# Fitting a minibinder to a Rhodococcus DUF218 protein

A binder that covers a hydrophobic surface must also accommodate the charges beside it, since stripping water from a charged group is costly unless a partner takes its place. This site on a DUF218 domain-containing protein from Rhodococcus posed that problem: its helices presented valine, isoleucine and tyrosine alongside lysine and arginine, next to partly polar loops.

Target sequence: MAGLCVGAFSISGYFLFTNAGYDEPAAVDAIVVLGGDQDGRIDYALRLAAEGLTDTVVVSDPQGASDSREPSRCPEPSDKVRILCFVPDPLTTRGEAIYANQLSRENGWTHVLVITWRYHLPRAGYIFGQCFDGTTTMVPVALTYQYSIPRWLAEYAYQYVGYTKAFIQGRC

Starting binder sequence: SKEELKKELFELIIQQLKRGDPISLFVAYMLIMINQMDDYDDPPEFNLGGAFEAMDNYDEEFLRRLIAIAKFVLSQ

Structure prediction before any mutation:
């Protein structure tokens, strides 16, 4: 019984998160970069914008909160791309989706491209489906993760907990 | 009030921990982790006091839903 549960957890975690499906970049009204580690996601968004996929990059900057001890992630202003930085409220993916929805209503956006870790994409997509009225293109950062097996198992647990939390919170 | 909901949820989590059966312990763990997570990729450490304080980040309806889940599990 326990072996079956662990096997199902590990196999489902791999296919749902480690090998999560994702979208190819496409032309959008704006790119929304979710909060997280400094892993090149902002630079990736700026490259996509430079390729013409959008003229606007929206950056979630939870480190910009007034009580944060970490430096802000907001990039320097650009003449070629409109850069909008915000501090999510709450400091979660749900807060990011709520703000993206507000910006989209204010700007007439109907389609955004969302960038985050590959293994976060399923949960982020679910939360955006709850709190964002437009359509999303869910794109991963271009990184290969070198996590140990126990680290991956911890990540699966975290993603399942977060998914359950989002389900209980419900739509905005 | 939100403070009343926080106290109620906290006490229900304590009851689940004291009950000690596998299902109650699993749900207590889930409720603690749900309140602590910040979505920034690092799994949080287990911390009951931190979970209580983190309840401030959620609205009353969310807390009521968690309370209902805890009560359902304890009724089993």
């Amino acid at each position: 019984m326990a072996g079956l549960c662990v096997g199902a957890f590990s196999i489902s975690g791999y296919f749902l998160f480690t090998n999560a499906g994702y979208d190819e970049p496409a032309a959008v009204d704006a790119i929304v970069v979710l909060g997280g580690d400094q892993d090149g996601r902002i630079d990736y968004a700026l490259r996509l914008a430079a390729e013409g996929l959008t003229d606007t990059v929206v950056v979630s900057d939870p480190q910009g909160a007034s009580d944060s001890r970490e430096p802000s992630r907001c990039p320097e202003p650009s003449d070629k791309v409109r850069i909008l930085c915000f501090v999510p409220d709450p400091l979660t993916t749900r807060g990011e989706a709520i703000y993206a929805n507000q910006l989209s209503r204010e700007n007439g956006w109907t389609h955004v491209l969302v960038i985050t870790w590959r293994y976060h994409l399923p949960r982020a997509g679910y939360i955006f489906g709850q709190c964002f009225d437009g359509t999303t293109t869910m794109v991963p950062v271009a990184l290969t993760y070198q996590y140990s097996i126990p680290r991956w198992l911890a990540e699966y647990a975290y993603q399942y907990v977060g998914y359950t939390k989002a389900f209980i919170q419900g739509r905005c | 009030s939100k403070e009343e909901l926080k106290k109620e949820l906290f006490e229900l989590i304590i009851q689940q921990l004291k009950r000690g059966d596998p299902i109650s312990l699993f749900v207590a763990y889930m409720l603690i982790m749900i309140n602590q997570m910040d979505d920034y990729d690092d799994p949080p450490e287990f911390n009951l006091g931190g979970a209580f304080e983190a309840m401030d980040n959620y609205d009353e309806e969310f807390l009521r839903r968690l309370i209902a889940i805890a009560k359902f599990v304890l009724s089993q």

All structures here were modeled, and every effect on binding is a prediction drawn from them, not a measurement.

The binder had 76 residues, so higher numbers always denote the target; lower-numbered target residues are labeled as such. Initially, Met30, Ile34 and Met37 of binder helix 2 lay along the target surface from Tyr158 to Lys165. The following loop reached Leu91 and Tyr158, and helix 4 covered Ile168. Each design was compared with the template, the best sequence up to that point.

## M30L + M33F + I34V + D41M

This design scored level with the starting template, which was retained. In helix 2, Leu30 kept Val161 but lost Thr164, Phe33 rested against Tyr158 and Val161, and Val34 preserved the contact with Lys165. In the loop, Met41 reached Leu91, while Pro43 and Pro44 left Tyr158. The hydrophobic gains and losses may have canceled.

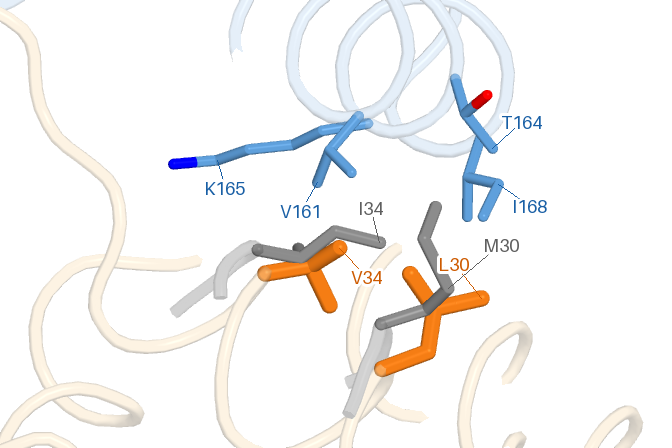
I34V and M30L near target Val161, Thr164, Lys165 and Ile168, with old side chains in gray, new ones in orange and target residues in blue. Here and below, any dashes link polar atoms that lie close in one sampled model; a bond that most other predictions lack is treated as absent in the text.

## Y58E

Y58E was predicted to improve binding and became the template. Tyr58, in a binder loop, had leaned against Lys165 and hydrogen-bonded to it. Glu58 formed a salt bridge instead, and Phe62 gained contact with the same lysine. A carboxylate probably suited the positive amino group better than a neutral hydroxyl did.

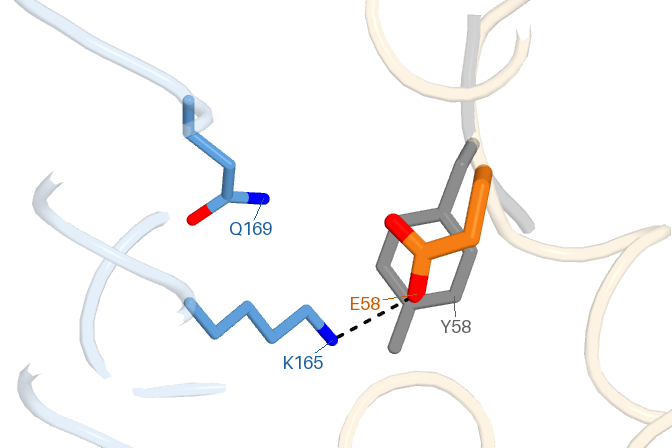
Y58E beside target Lys165 and Gln169.

## M37F

Predicted binding was essentially unchanged by M37F, so Met37 stayed. The phenylalanine kept this helix 2 position's contacts with Tyr158, Val161, Gly162 and Lys165 and added Arg123, although binder Asp42 lost a salt bridge to Arg151. The spot apparently accepted either a flexible or an aromatic hydrophobic group.

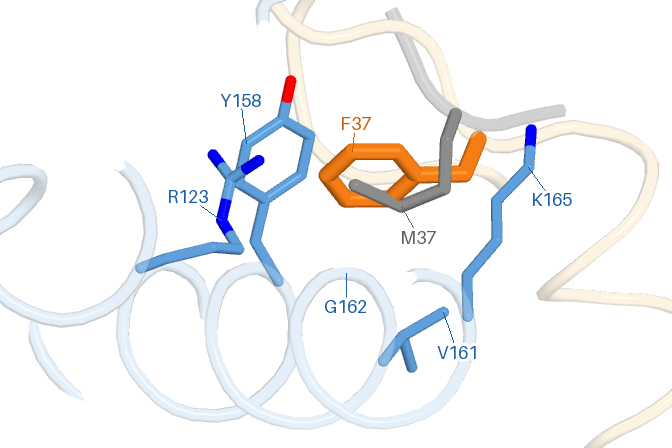
M37F among target Arg123, Tyr158, Val161, Gly162 and Lys165.

## M33E + D39N + E58A + F62M

These mutations were expected to hurt and were discarded. Glu33 lost methionine's contact with Val161, Ala58 could not pair with Lys165, and Met62 also left that lysine. Asn39 gave up the salt bridge to Arg123 and hydrogen-bonded to Leu91 and Glu96 as the binder shifted. Losing charge pairs was a plausible cause, but no mutation was isolated.

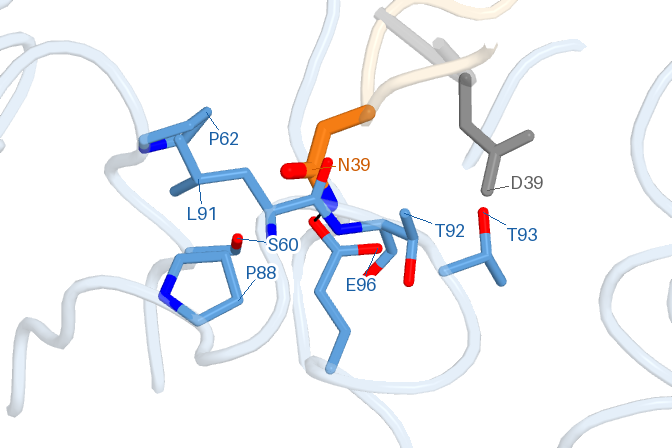
D39N near target Pro62, Leu91, Thr92, Thr93 and Glu96.

## D41G

D41G scored about the same as the template and was not adopted. Asp41, in the binder loop, had only grazed Tyr158, and glycine made no persistent contact. The side chain seemed to contribute little in this arrangement.

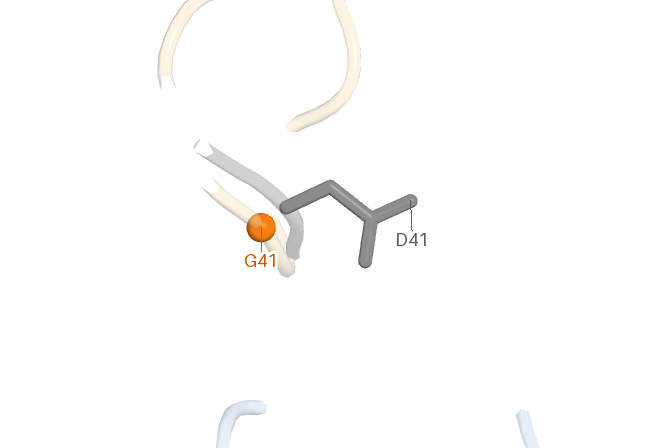
D41G, with no target residue near enough to be drawn.

## I34W + M37D + F62L

This combination was predicted to bind far more weakly and was dropped. Trp34 extended from Lys165 to Ile168 and Gln169, but binder Asp37 abandoned the patch around Tyr158 and Val161, and Leu62 only brushed Ile168. Met33 also lost Val161. A carboxylate is a poor substitute for methionine on a largely nonpolar surface, although the bulky tryptophan or the smaller leucine could have shared the blame.

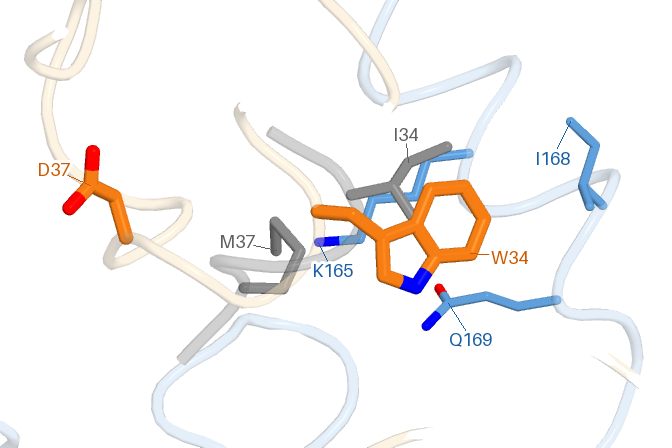
M37D and I34W with target Lys165, Ile168 and Gln169, the old binder overlaid on the new pose.

## D38N + Y40D + D42P

The design scored neither above nor below the template, which stayed in place. Asn38 preserved a backbone hydrogen bond to Tyr158. Asp40 shed the tyrosine's extensive contacts with target Gly35, Pro62, Leu91, Thr92 and Glu96, and Pro42 lost the salt bridge to Arg151. The contacts did not explain why these losses cost so little.

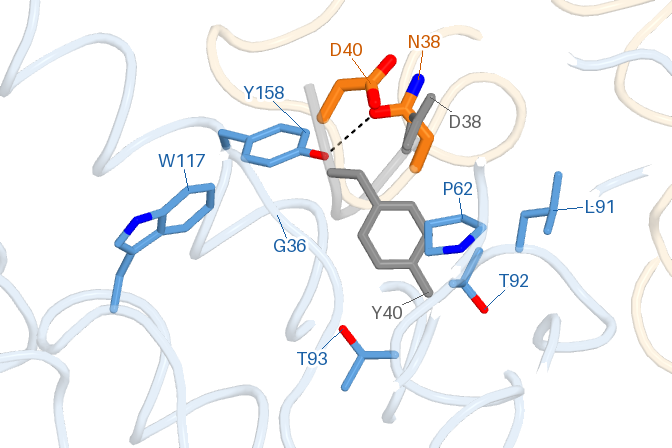
Y40D and D38N near target Pro62, Leu91, Thr92, Trp117 and Tyr158.

## Y40I + P44M

Binding was predicted to be worse with this pair of loop mutations, and neither was kept. Ile40 lacked tyrosine's hydrogen bonds to Thr92 and Glu96 and made only glancing contacts. Met44 touched Ala157, whereas proline had rested on Tyr158. Since an earlier design had tolerated losing Tyr40, the missing proline or isoleucine's branched shape may have mattered more.

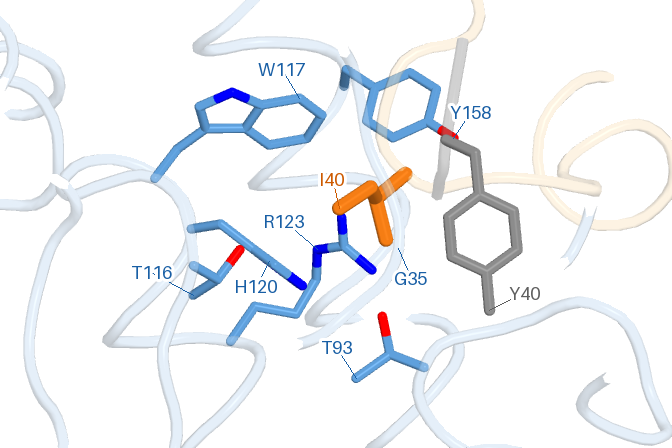
Y40I near target Gly35, Thr93, Trp117 and Tyr158.

## D41S + F62Y + L66Y

This set scored below the template and was set aside. Ser41 scarcely reached Trp117. In helix 4, Tyr62 hydrogen-bonded to Arg94 but left Lys165 and Ile168, while Tyr66 maintained leucine's contact with Ile168. Met33 lost Val161 as well. The added polar bond apparently did not repay the loss of nonpolar packing.

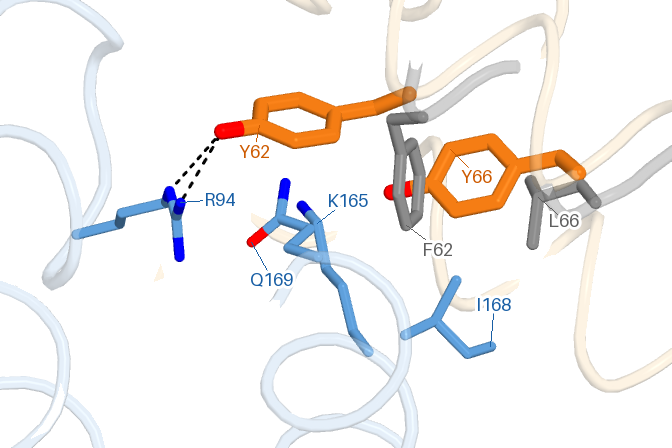
F62Y and L66Y near target Arg94, Lys165, Ile168 and Gln169.

## L25V + I34M + D39R + D42G

Together these mutations were predicted to tighten binding, and all entered the template. Met34 retained the interactions with Lys165 and also reached Thr164 and Ile168, as a longer, flexible chain could. Arg39 kept only Thr92, but neighboring Asp38 took over the salt bridge to Arg123. Gly42 gave up Arg151, and position 25 remained off the interface. Broader coverage by Met34 was a reasonable but unproven explanation.

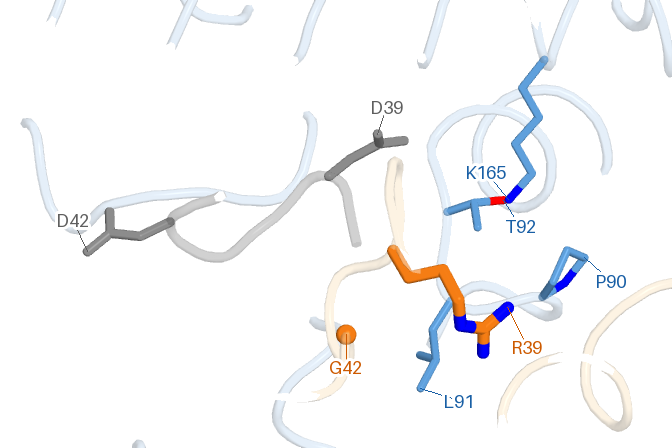
D39R and D42G with target Pro90, Leu91, Thr92 and Lys165, the old binder overlaid on the new pose.

## M33Q + Y40V

M33Q + Y40V was predicted to impair binding and was not carried forward. The polar Gln33 made only marginal contact with Val161. Val40 still met target Pro62, Leu91 and Thr92, but lost the hydrogen bonds to target Gly35 and Glu96. Either change could have outweighed the new bonds from Asp38 to Thr93.

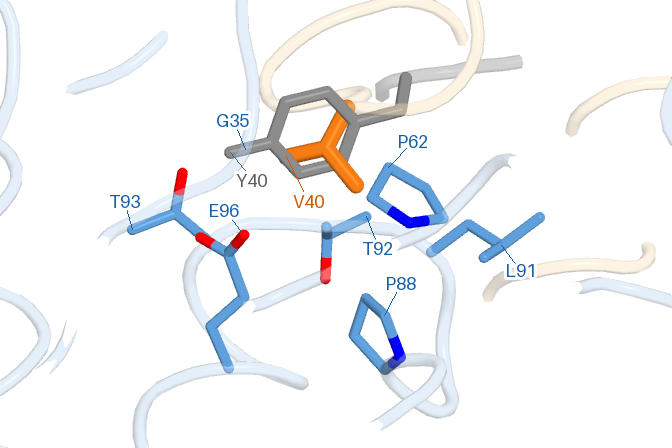
Y40V near target Gly35, Pro62, Leu91, Thr92 and Glu96.

## Y40H + G50E

This pair scored above the template and replaced it. The binder shifted: His40 relinquished tyrosine's network around Leu91 and made a backbone hydrogen bond to Tyr158. Met34 gained Val161, Met37 also bonded to Tyr158 through its backbone, and Asp38 left Arg123. Glu50 had no lasting target contact, although glutamate generally favors a helix more than glycine does. The benefit may have come from the new seating as a whole.

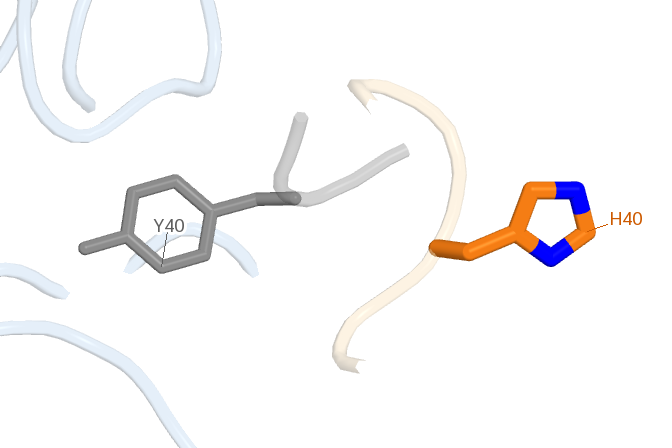
Y40H, with the old binder overlaid on the new pose and no target residue near enough to be drawn.

## D38N + P43V + F62D + L66I

These mutations were expected to hurt greatly and were rejected. Asn38 reduced a salt bridge with Lys165 to a hydrogen bond, and Val43 lost proline's contact with Arg151. Asp62 bonded to Gln169 but no longer covered Lys165 or Ile168. Ile66 and Met34 also drew away from Ile168, so uncovering that hydrophobic side chain probably contributed.

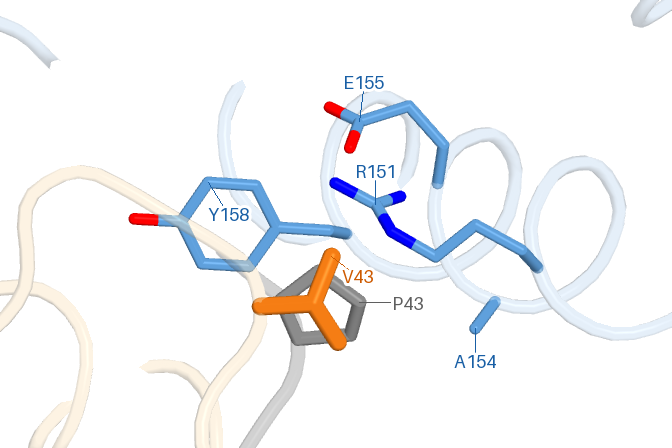
P43V against target Arg151, Ala154, Glu155 and Tyr158.

## Y29K + D38S + I69W

The design was predicted to bind better and became the template. In helix 4, the broad ring of Trp69 spanned Thr164 and Ile168, where isoleucine had reached only Ile168. Met30 gained Thr164, although Leu66 lost Ile168. Ser38 surrendered the salt bridge to Lys165, and position 29 made no stable contact before or after. Added packing around Thr164 was the likeliest benefit, though it was not tested separately.

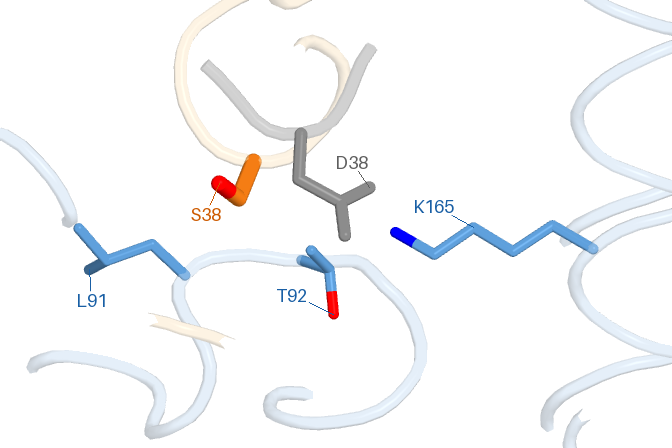
D38S near target Leu91, Thr92 and Lys165.

## M37H + W69S

Binding was predicted to be much weaker, and the template was left unchanged. His37 moved from Tyr158 and Gly162 to Leu91 and Thr92, while the small Ser69 lost Thr164 and hardly met Ile168. Met30 and Met34 lost contacts with the same patch. Making both positions polar probably loosened the hydrophobic face in both helices.

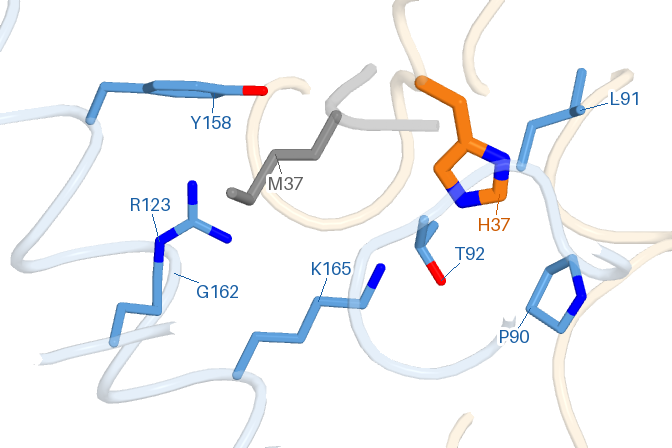
M37H near target Leu91, Thr92, Tyr158 and Gly162.

## G42P

G42P alone scored below the template, so glycine stayed. Pro42 contacted Arg151, but Pro43 lost Arg151 and Glu155, and His40 lost its backbone bond to Tyr158. Proline restricts the backbone and may have prevented this version of the loop from settling. It had been tolerated earlier among different neighbors, so the penalty seemed to depend on context.

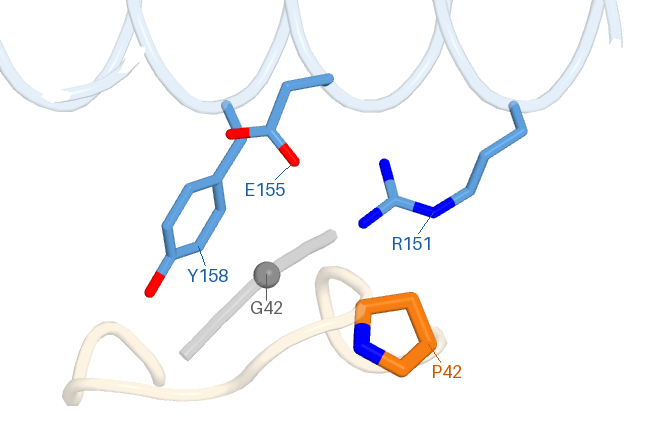
G42P beside target Arg151, Glu155 and Tyr158.

## S1G + D41E + P43I + N57K

This combination was predicted to bind worse and was not retained. Glu41 escaped the like charge of target Asp37 and paired with Arg123, while Lys57 in helix 3 paired with Asp89. Residue 1 stayed clear of the target. However, Ile43 lost Arg151 and Glu155, and His40 lost its bond to Tyr158. The new salt bridges evidently did not compensate, perhaps because the loop fitted less well without Pro43.

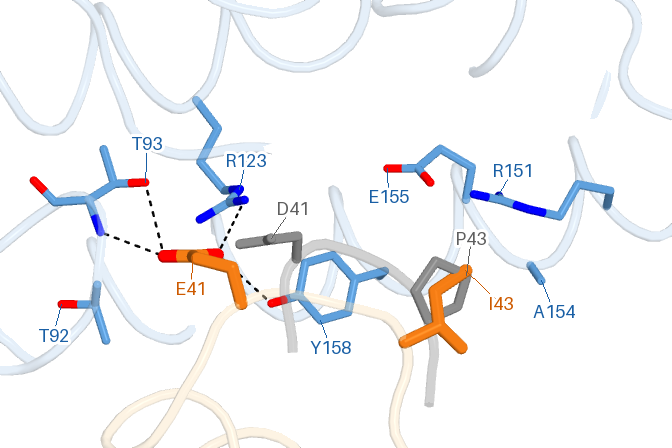
D41E and P43I near target Thr93, Arg123, Arg151, Ala154, Glu155 and Tyr158.

## S38Y + R65H

These mutations were predicted to impair binding and were also left out. Tyr38 lay against Pro90 and Leu91, and Arg39 gained a salt bridge to target Asp67. In helix 4, however, His65 lost arginine's hydrogen bonds to the backbone of Ile168 and Gln169, and Trp69 lost Thr164. Histidine may have been too short to reach those carbonyls, though the bulk of Tyr38 could also have mattered.

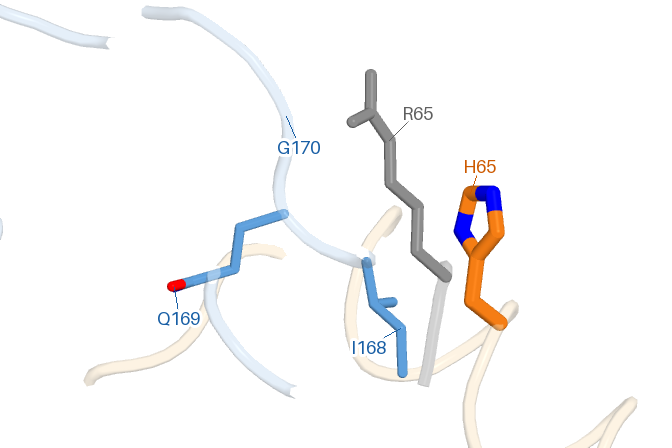
R65H beside target Ile168, Gln169 and Gly170.

## What the target wanted from a binder

The best design was the template established by Y29K + D38S + I69W, which also carried Y58E, L25V + I34M + D39R + D42G and Y40H + G50E. It scored far above the starting binder, and its interface was predicted with confidence.

Final binder sequence: SKEELKKELFELIIQQLKRGDPISVFVAKMLIMMNQMSRHDGPPEFNLGEAFEAMDNEDEEFLRRLIAWAKFVLSQ

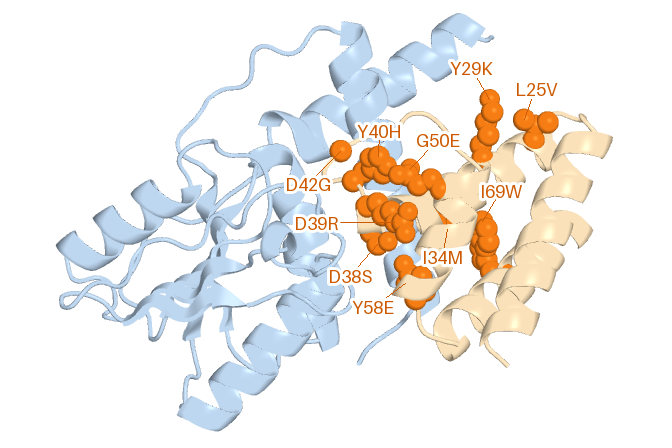
The final complex, with the target in pale blue, the binder in pale orange and side chains that differ from the start as orange spheres.

The predictions favored continuous hydrophobic coverage of the target from Tyr158 to Ile168. Binder methionines 30, 33, 34 and 37 supplied it from helix 2, and the aromatic Phe62 and Trp69 from helix 4. Phenylalanine was tolerated at 33 and 37, but every design with a polar residue at 33, 37 or 69, or any replacement of Phe62, scored lower. Those designs all combined mutations, so individual costs remained uncertain.

At the edges, the predictions favored a carboxylate at binder position 58 facing Lys165, the only improvement isolated in a single mutation. Keeping a long hydrogen-bond donor, Arg65, for the backbone of Ile168 and Gln169 also appeared preferable.

In the binder loop, the favored arrangement had His40 bonded through its backbone to Tyr158, a flexible Gly42, and Pro43 and Pro44 resting on that tyrosine. The predictions argued against branched aliphatic residues at 40 or 43, against proline at 42 in this loop, and against gaining peripheral polar bonds at the expense of the central packing.